The starting design was a 93-residue minibinder that laid two helices against a bacterial C4-dicarboxylate ABC transporter substrate-binding protein. All structures and outcomes here were computed, and none was confirmed by experiment.

Target: MRAAGYQALMALFILTPASPSGAANVVVKMATLAPKGSAWHLILLEMGEKWKAASGGSVTLTIYPGMVAGDDADVVRKMRLGTLNAALLTSVGMANIDRSIYSLQVPMMYESYEELDYVLERQSPNLKKEYESRGFVILTWADGGWIHFFTKTPVRTPDDMKPLKLFAWAGDNEAIEIWKAAGFQPVPLPSTEISTALKTGLVNALSTTLKAAVIFQWYTHAKHMTDLQWTALLGAVVISKPAWEKIPAAVRPALLEAAREAGAKMRREIRQSGPKEIEAMTKRGLTVVRLNPEEVAAWRAATEAIYSKIRGSIAPARAFDEAMKYRNEYRKGGSAPPAR

Starting binder: SSSSSSSSSSSKRRKKLRKAFKKFMKRFNKRMKKYEKKLKKIEKRRKRSRSDGDGDGDSDEDSEEAEVFQKMARLDYLLFFFLAFLSSDDLDR

Predicted starting complex, target first:
């Protein structure tokens, strides 16, 4: 209110407001992991142009691509301090704000993007309220791909996995708890040791995304990929609530629409890449271990048997129960939302 | 990927993305090496505590170690999302 220094400078030059009352130009500083020049970076730049157009030039988006702001915890801290306003956060960064994101990453609760999208669309309003209560506005959701198992010997059922020494990312304690609850033998190691651990036999199984397996050639040491989507990685593009509230309310619906369009484009880009990554690996010796319906059912039973250890401890019980409700609706045909 | 031919613009974009990938990996590896050094120091302290008949020393080292591993896991998740943003057409085989 007493910003006399800045207003004195403006009053010296312009005594009448030339723009909407209270409208300072709002610069939204967004950190993103998207590489400079990538499809995602270009989509976010396009979103920024739509934001500028929709706001008559008063809202601009400045994008800082790459990892220069640190990890997700550093980025969240900087957004709370106001030195950054927005970011793409991984599920780990989202969980540092509120653990409800983990209800969308329960193993095999969602077996396809169609199933995940059904649940996410219906749970999203409550998730957005939870994150807003923590000071963050979700602009759009982001995909990180599906986790698959890569193993030295074929794995068709959970019993085939149980004797294997499964690489686990040290410090990913939720994943390690899930592996142990499923009866698997996780070996927590730094990720820099994956190739050596596979080569020496310290581990003989790895859970990872198709893209990472291709890029780091981990599949060359674990040449069997079970054709089963274990969990989808999710994150979100978020803006701090203080930065969002500086944006005039009349403009926010158009900004949210541009963000939704950008998110849909980004998700489509990532979801289309899986077949190419599988093809690249199979040309170089990967075997895709295809499962029959009985084998898929064995995996479902094994994961459902551990839901009670996930509910309440890993994912908040309310978020877990809501996600499960909508997942069960989808599997009944998705014919009707619950009454009320 | 061959056909494309949009051609010299697509080739410049792939070179730029390869450079961005190398830069990201250099930063990633530097931070991972830093964390690996911290883990070695923690383990050396843990060994001394056990030699001394240790009472309580392991609980401090366990907590410090857990924090380092959590930082490493966050960095790994950043890597997964960074990689997800590279299109298959943009990657150098």
């Amino acid at each position: 209110m007493r910003a006399a220094g800045y207003q004195a400078l403006m009053a010296l030059f312009i005594l009448t407001p030339a723009s909407p009352s209270g409208a300072a130009n709002v610069v939204v500083k967004m950190a993103t992991l998207a590489p400079k020049g990538s499809a995602w970076h270009l989509i976010l730049l396009e979103m920024g142009e739509k934001w500028k157009a929709a706001s008559g030039g008063s809202v601009t988006l400045t994008i800082y691509p790459g990892m220069v702001a640190g990890d997700d915890a550093d980025v969240v801290r900087k957004m709370r301090l106001g030195t950054l306003n927005a970011a793409l956060l991984t599920s780990v960064g989202m969980a540092n704000i509120d653990r409800s994101i983990y209800s969308l990453q329960v193993p095999m609760m969602y077996e396809s993007y169609e199933e995940l999208d059904y649940v996410l669309e219906r749970q999203s309003p409550n998730l957005k309220k939870e994150y807003e209560s923590r000071g963050f506005v979700i602009l759009t959701w982001a995909d990180g791909g599906w986790i698959h198992f890569f193993t030295k010997t074929p794995v068709r059922t959970p019993d085939d996995m149980k004797p294997l020494k499964l690489f686990a990312w040290a410090g990913d304690n939720e994943a390690i708890e899930i592996w142990k609850a499923a009866g698997f033998q996780p070996v927590p190691l730094p990720s820099t040791e994956i190739s050596t651990a596979l080569k020496t036999g310290l581990v003989n199984a790895l859970s990872t995304t198709l893209k990472a397996a291709v890029i780091f050639q981990w599949y060359t040491h674990a040449k069997h990929m079970t054709d089963l989507q274990w969990t989808a990685l999710l994150g979100a593009v978020v803006i701090s609530k203080p930065a969002w509230e500086k944006i005039p309310a009349a403009v926010r619906p158009a900004l949210l629409e541009a963000a939704r369009e950008a998110g849909a484009k980004m998700r489509r880009e990532i979801r289309q890449s899986g077949p190419k990554e599988i093809e690249a690996m199979t040309k170089r010796g990967l075997t895709v271990v295809r499962l029959n319906p009985e084998e898929v059912a064995a995996w479902r039973a094994a994961t459902e048997a551990i839901y009670s250890k996930i509910r309440g401890s890993i994912a908040p019980a309310r978020a877990f129960d809501e996600a499960m409700k909508y997942r069960n609706e989808y599997r009944k045909g998705g014919s009707a939302p619950p009454a009320r | 990927s061959s056909s494309s031919s949009s051609s010299s613009s697509s080739s410049k974009r792939r070179k730029k993305l390869r450079k961005a990938f190398k830069k990201f990996m250099k930063r990633f590896n530097k931070r991972m090496k830093k964390y690996e050094k911290k883990l070695k120091k923690i383990e050396k302290r843990r060994k001394r505590s056990r030699s001394d008949g240790d009472g309580d020393g392991d609980s401090d080292e366990d907590s410090e170690e857990a924090e380092v591993f959590q930082k490493m896991a966050r960095l790994d998740y950043l890597l997964f999302f960074f990689l997800a943003f590279l299109s298959s057409d943009d990657l150098d085989r």

The binder's second helix supplied most of the interface. Its Phe81 sat against target Gly144 and Leu233 to Gly235, its Phe85 against target Leu33 to Pro35 and Trp40, and its Leu83 against target Ile215 and Phe216. The first helix added hydrophobic contacts alongside. Each round was compared with the reference, meaning the best design so far.

Round 1 combined F69Y, M72F and L79F, at positions that had touched target Ala170, Pro190 and Phe216, respectively. Versus the reference, this variant was predicted to be a far weaker binder. It could not be placed reliably on the target. All three side chains grew, so crowding was a plausible cause.

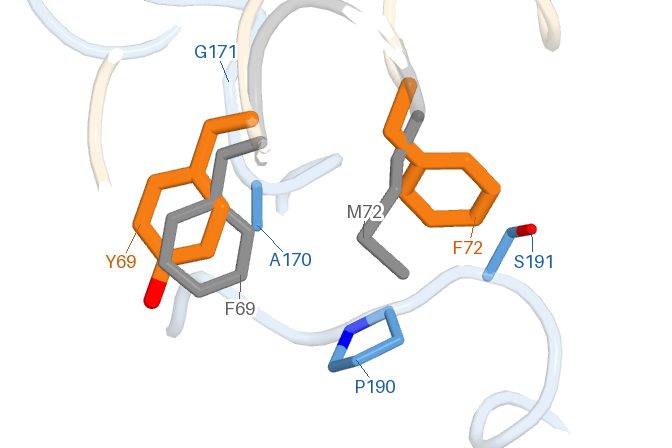
F69Y and M72F overlaid on the earlier pose near target Ala170 and Pro190, with old side chains gray, new ones orange and target residues blue. Only one of the repeated predictions is pictured each time, with dashes for its possible hydrogen bonds; the text goes by what most predictions agree on, which may be fewer bonds.

Round 2 tried L17A, F28M and D89S. Binder Leu17 had rested on target Gly37 and Ser38, Phe28 had grazed target Met67 and Ser191, and Asp89 had paired with target Lys276. The variant's modelled grip was much looser. No trustworthy pose emerged, though trimming the leucine and removing a salt bridge could both have cost something.

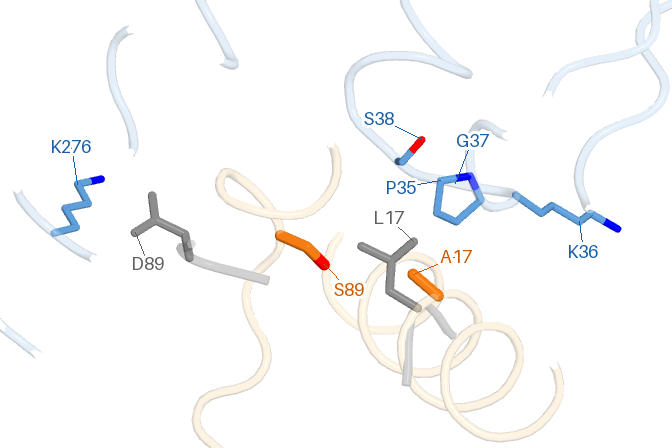
L17A and D89S overlaid on the earlier pose near target Gly37, Ser38 and Lys276.

Round 3 introduced F80V, L83Q and F85M. Binder Phe80 had contacted target Trp169, Ala212 and Leu233, while Leu83 and Phe85 had covered the target's Ile215 and Trp40 patches. The variant was predicted to lose a great deal of affinity. Its placement was uncertain, perhaps because two rings were gone and a polar amide now faced a hydrophobic surface.

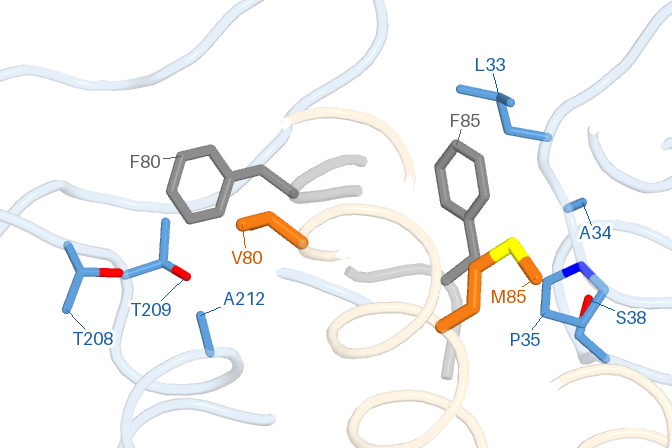
F85M and F80V overlaid on the earlier pose near target Leu33, Pro35 and Ala212.

Round 4 made R27F, A73M and Y77S. Binder Arg27 had touched target Met67, and Ala73 target Gly171 and Asp172. Binder Tyr77 had lain against target Thr90 and Val92 and hydrogen-bonded to Asp172. Computed binding was far weaker than that of the reference. Without a dependable pose, I could only suspect the lost tyrosine contacts or the added bulk.

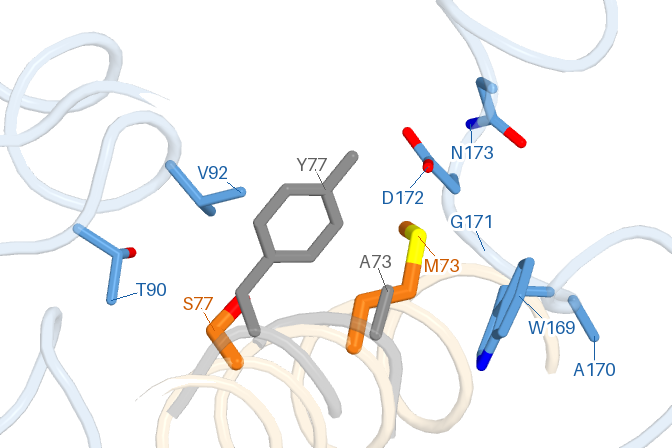
Y77S and A73M overlaid on the earlier pose near target Thr90, Val92 and Asp172.

Round 5 tested F81Y, L83D and S87W. Binder Phe81 had occupied the site around target Gly144, Leu83 had covered target Ala212, Ile215 and Phe216, and Ser87 had brushed target Lys211. With these mutations, affinity was expected to fall sharply. The complex was again poorly defined. Burying a carboxylate against nonpolar side chains is costly, which made L83D a likely, though unisolated, contributor.

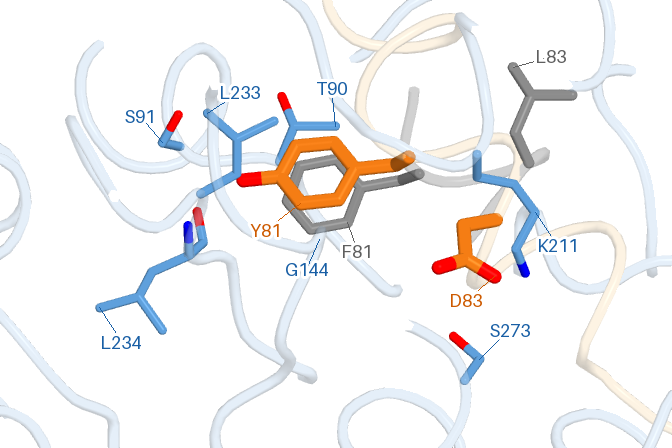
F81Y and L83D overlaid on the earlier pose near target Thr90, Gly144 and Lys211.

Round 6 brought M72I, F81W and L86Y. Binder Met72 had touched target Pro190, Phe81 the target's Gly144 site, and Leu86 target Pro35, with a backbone hydrogen bond to target Lys211. Next to the reference, the variant was predicted to bind better, and all three mutations were carried forward.

Binder Trp81 kept the phenylalanine's partners and also reached target Leu33, Trp40 and Ala142, whereas Ile72 and Tyr86 simply preserved their predecessors' contacts. The larger indole probably filled the site more completely, although contacts elsewhere also shifted and it was never tested alone.

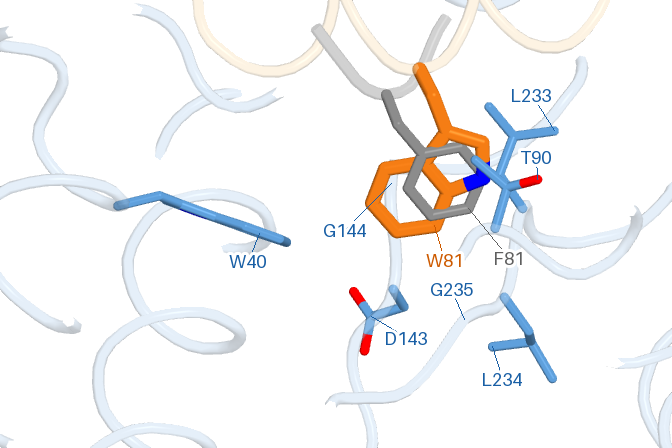
F81W among target Trp40, Thr90, Gly144 and Leu234.

Round 7 combined R74D, D76Q and F82Y. In the new reference, binder Arg74 lay on target Ala73 and Val92, Asp76 touched target Trp169 and hydrogen-bonded to Ser191, and binder Phe82 rested on target Pro35. This variant was predicted to be the stronger binder and became the reference.

Binder Gln76 now hydrogen-bonded to target Trp169 and Asp172, Asp74 retained target Val92, and Tyr82 only skimmed target Leu33 and Pro35. Binder Phe28 and Met32 also settled onto target Trp169. An amide can donate a hydrogen bond to an aspartate that would repel another carboxylate, which may have contributed to the trio's gain.

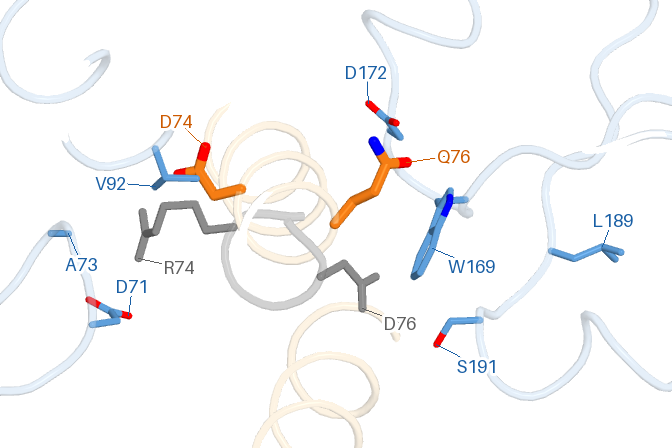
D76Q and R74D near target Val92, Trp169, Asp172 and Ser191.

Round 8 tried D62E, L78E and S87T. Binder Asp62 had no steady partner, Leu78 had contacted target Asp72 and Val92, and Ser87 had grazed target Lys211. The modelled grip was about as tight as before, so the reference stayed. Binder Glu78 touched target Leu33 but approached the like charge of target Asp71. The contacts did not explain why that was tolerated.

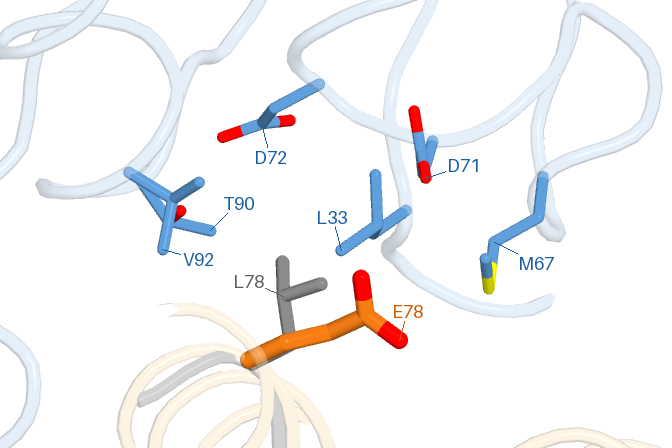
L78E near target Leu33, Asp71, Asp72 and Val92.

Round 9 introduced M25Y, L78F and A84V. Binder Met25 had touched target Phe216, Leu78 target Asp72 and Val92, and Ala84 target Gly144. The variant suffered a large loss of predicted affinity. Binder Tyr25 kept its partner, Phe78 spread to target Leu33, Met67 and Asp71, and Val84 added target Trp40 and Ile270. However, binder Trp81 lost the hydrogen bond it made to target Ser91 in the reference. Bulkier neighbors may have nudged the indole out of position despite touching more of the target themselves.

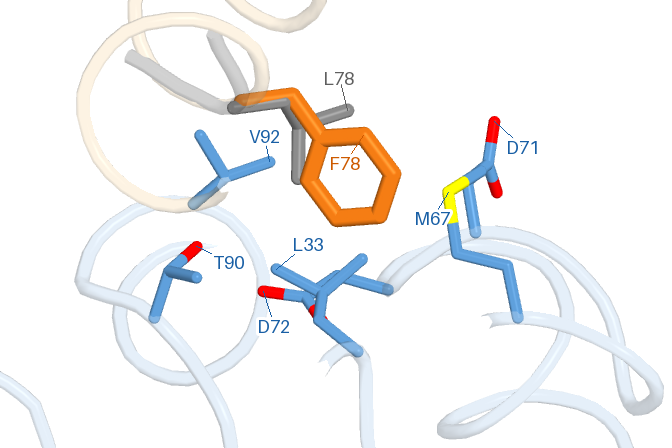
L78F near target Leu33, Met67, Asp71 and Asp72.

Round 10 made E36M, Q70R and S88L. Binder Glu36 had rested on target Pro190, Gln70 had brushed target Arg99, Tyr102 and Glu174, and binder Ser88 had no lasting contact. Affinity was expected to stay roughly put, and the reference was kept. Binder Met36 met target Ala170, and Leu88 target Val214 and Glu277. Binder Arg70 formed a salt bridge with target Glu174 but sat near target Arg99, so attraction and repulsion may have cancelled.

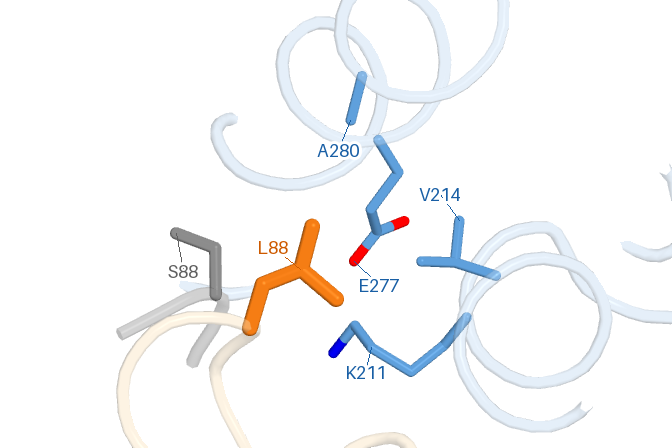
S88L near target Val214 and Glu277.

Round 11 tested L17M, L83P and L91K. Binder Leu17 had touched target Pro35 and Ser38, while binder Leu83 and Leu91 had shared the patch around target Ile215. Computed binding was far weaker than that of the reference, with no reliable pose. Proline probably disturbed the second helix, and lysine would have been a poor partner for isoleucine.

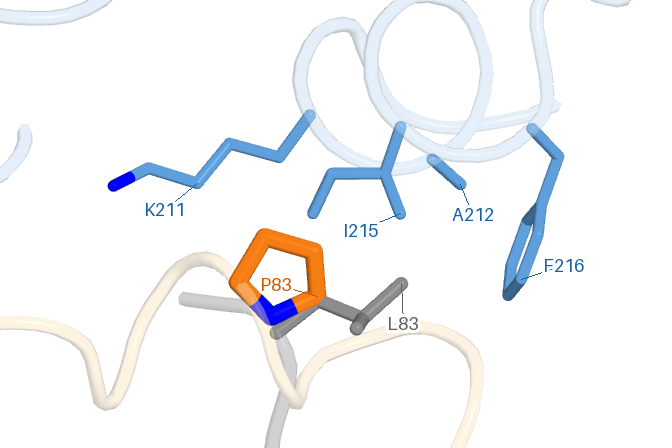
L83P overlaid on the earlier pose near target Ala212, Ile215 and Phe216.

Round 12 brought F80L, S87T and S88L. Binder Phe80 had contacted target Ile147, Thr208, Thr209 and Ala212, while the serines had made little or no contact. The variant was predicted to bind about equally well and was not adopted. Binder Leu80 touched target Thr209 and Leu233, Thr87 grazed target Glu269, and Leu88 again reached target Val214 and Glu277. Leucine apparently supplied enough hydrophobic bulk to replace the ring here.

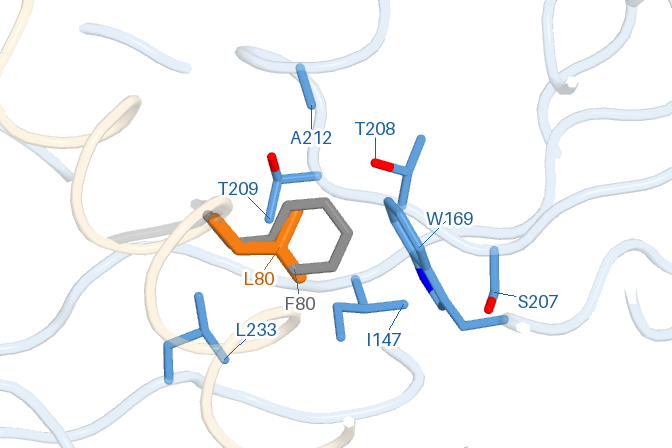
F80L near target Ile147, Thr209, Ala212 and Leu233.

Round 13 combined F21I, A73R and F85A. Binder Phe21 had covered target Ile215 and Phe216, Ala73 had skimmed target Asp172, and Phe85 had spanned target Leu33 to Pro35, Trp40 and Leu88. The variant was predicted to be a weaker binder than the reference. Binder Ile21 retained only target Ile215, and Ala85 only target Ala34 and Trp40. A new salt bridge from binder Arg73 to target Glu174 seemingly could not repay the lost aromatic packing.

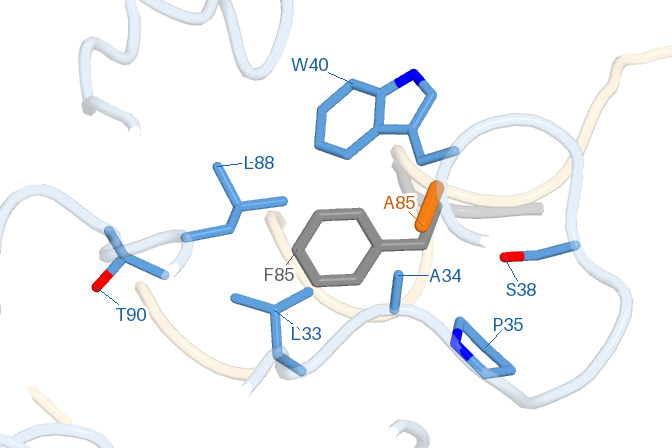
F85A near target Leu33, Pro35, Trp40 and Leu88.

Round 14 tried L17V, E36R and Y82S. Binder Leu17 had rested on target Pro35 and Ser38, Glu36 on target Pro190, and Tyr82 lightly on target Leu33 and Pro35. The modelled grip was much looser. Binder Val17 and Ser82 scarcely reached the target, Arg36 kept target Pro190, and Trp81 again lost its bond to target Ser91. The shorter side chains may have let the binder shift.

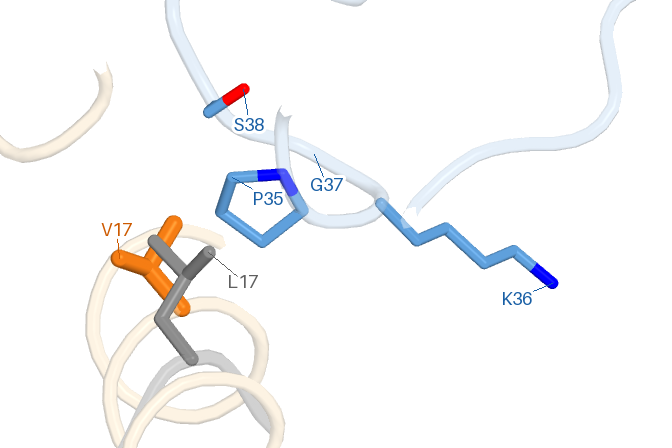
L17V near target Pro35, Gly37 and Ser38.

The best design overall came from round 7. It carried M72I, R74D, D76Q, F81W, F82Y and L86Y, had a confidently modelled interface, and was predicted to bind far better than the start.

Final binder: SSSSSSSSSSSKRRKKLRKAFKKFMKRFNKRMKKYEKKLKKIEKRRKRSRSDGDGDGDSDEDSEEAEVFQKIADLQYLLFWYLAFYSSDDLDR

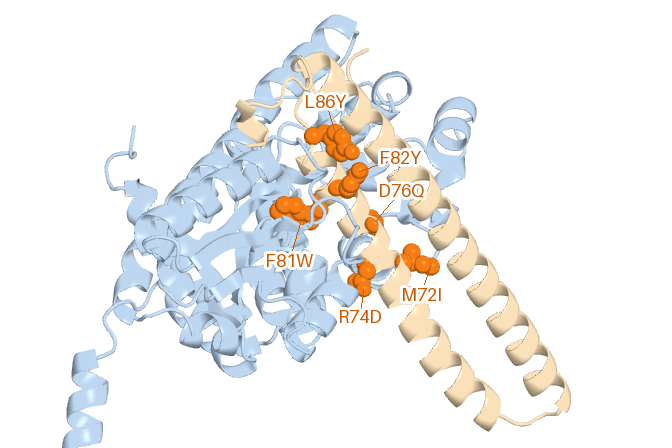
The final complex, with the target pale blue, the binder pale orange and the mutated side chains as orange spheres.

For this target, the predictions favored a hydrophobic face on the binder's second helix, though mutations always came in groups, so each preference was an inference. They favored tryptophan at binder position 81, reaching target Trp40 and Ser91, phenylalanine at 85 against target Leu33 to Pro35, and leucine at 83 against target Ile215 and Phe216. Binder position 80 accepted phenylalanine or leucine, and 76 appeared to suit a neutral hydrogen-bonding side chain beside target Trp169 and Asp172. On the first helix, Leu17 and Phe21 seemed worth keeping, while binder positions 62, 70, 87 and 88 tolerated some change without benefit. The predictions argued against polar residues or proline at 83, shrinking 17, 21 or 85, and adding bulk at 78 and 84 together.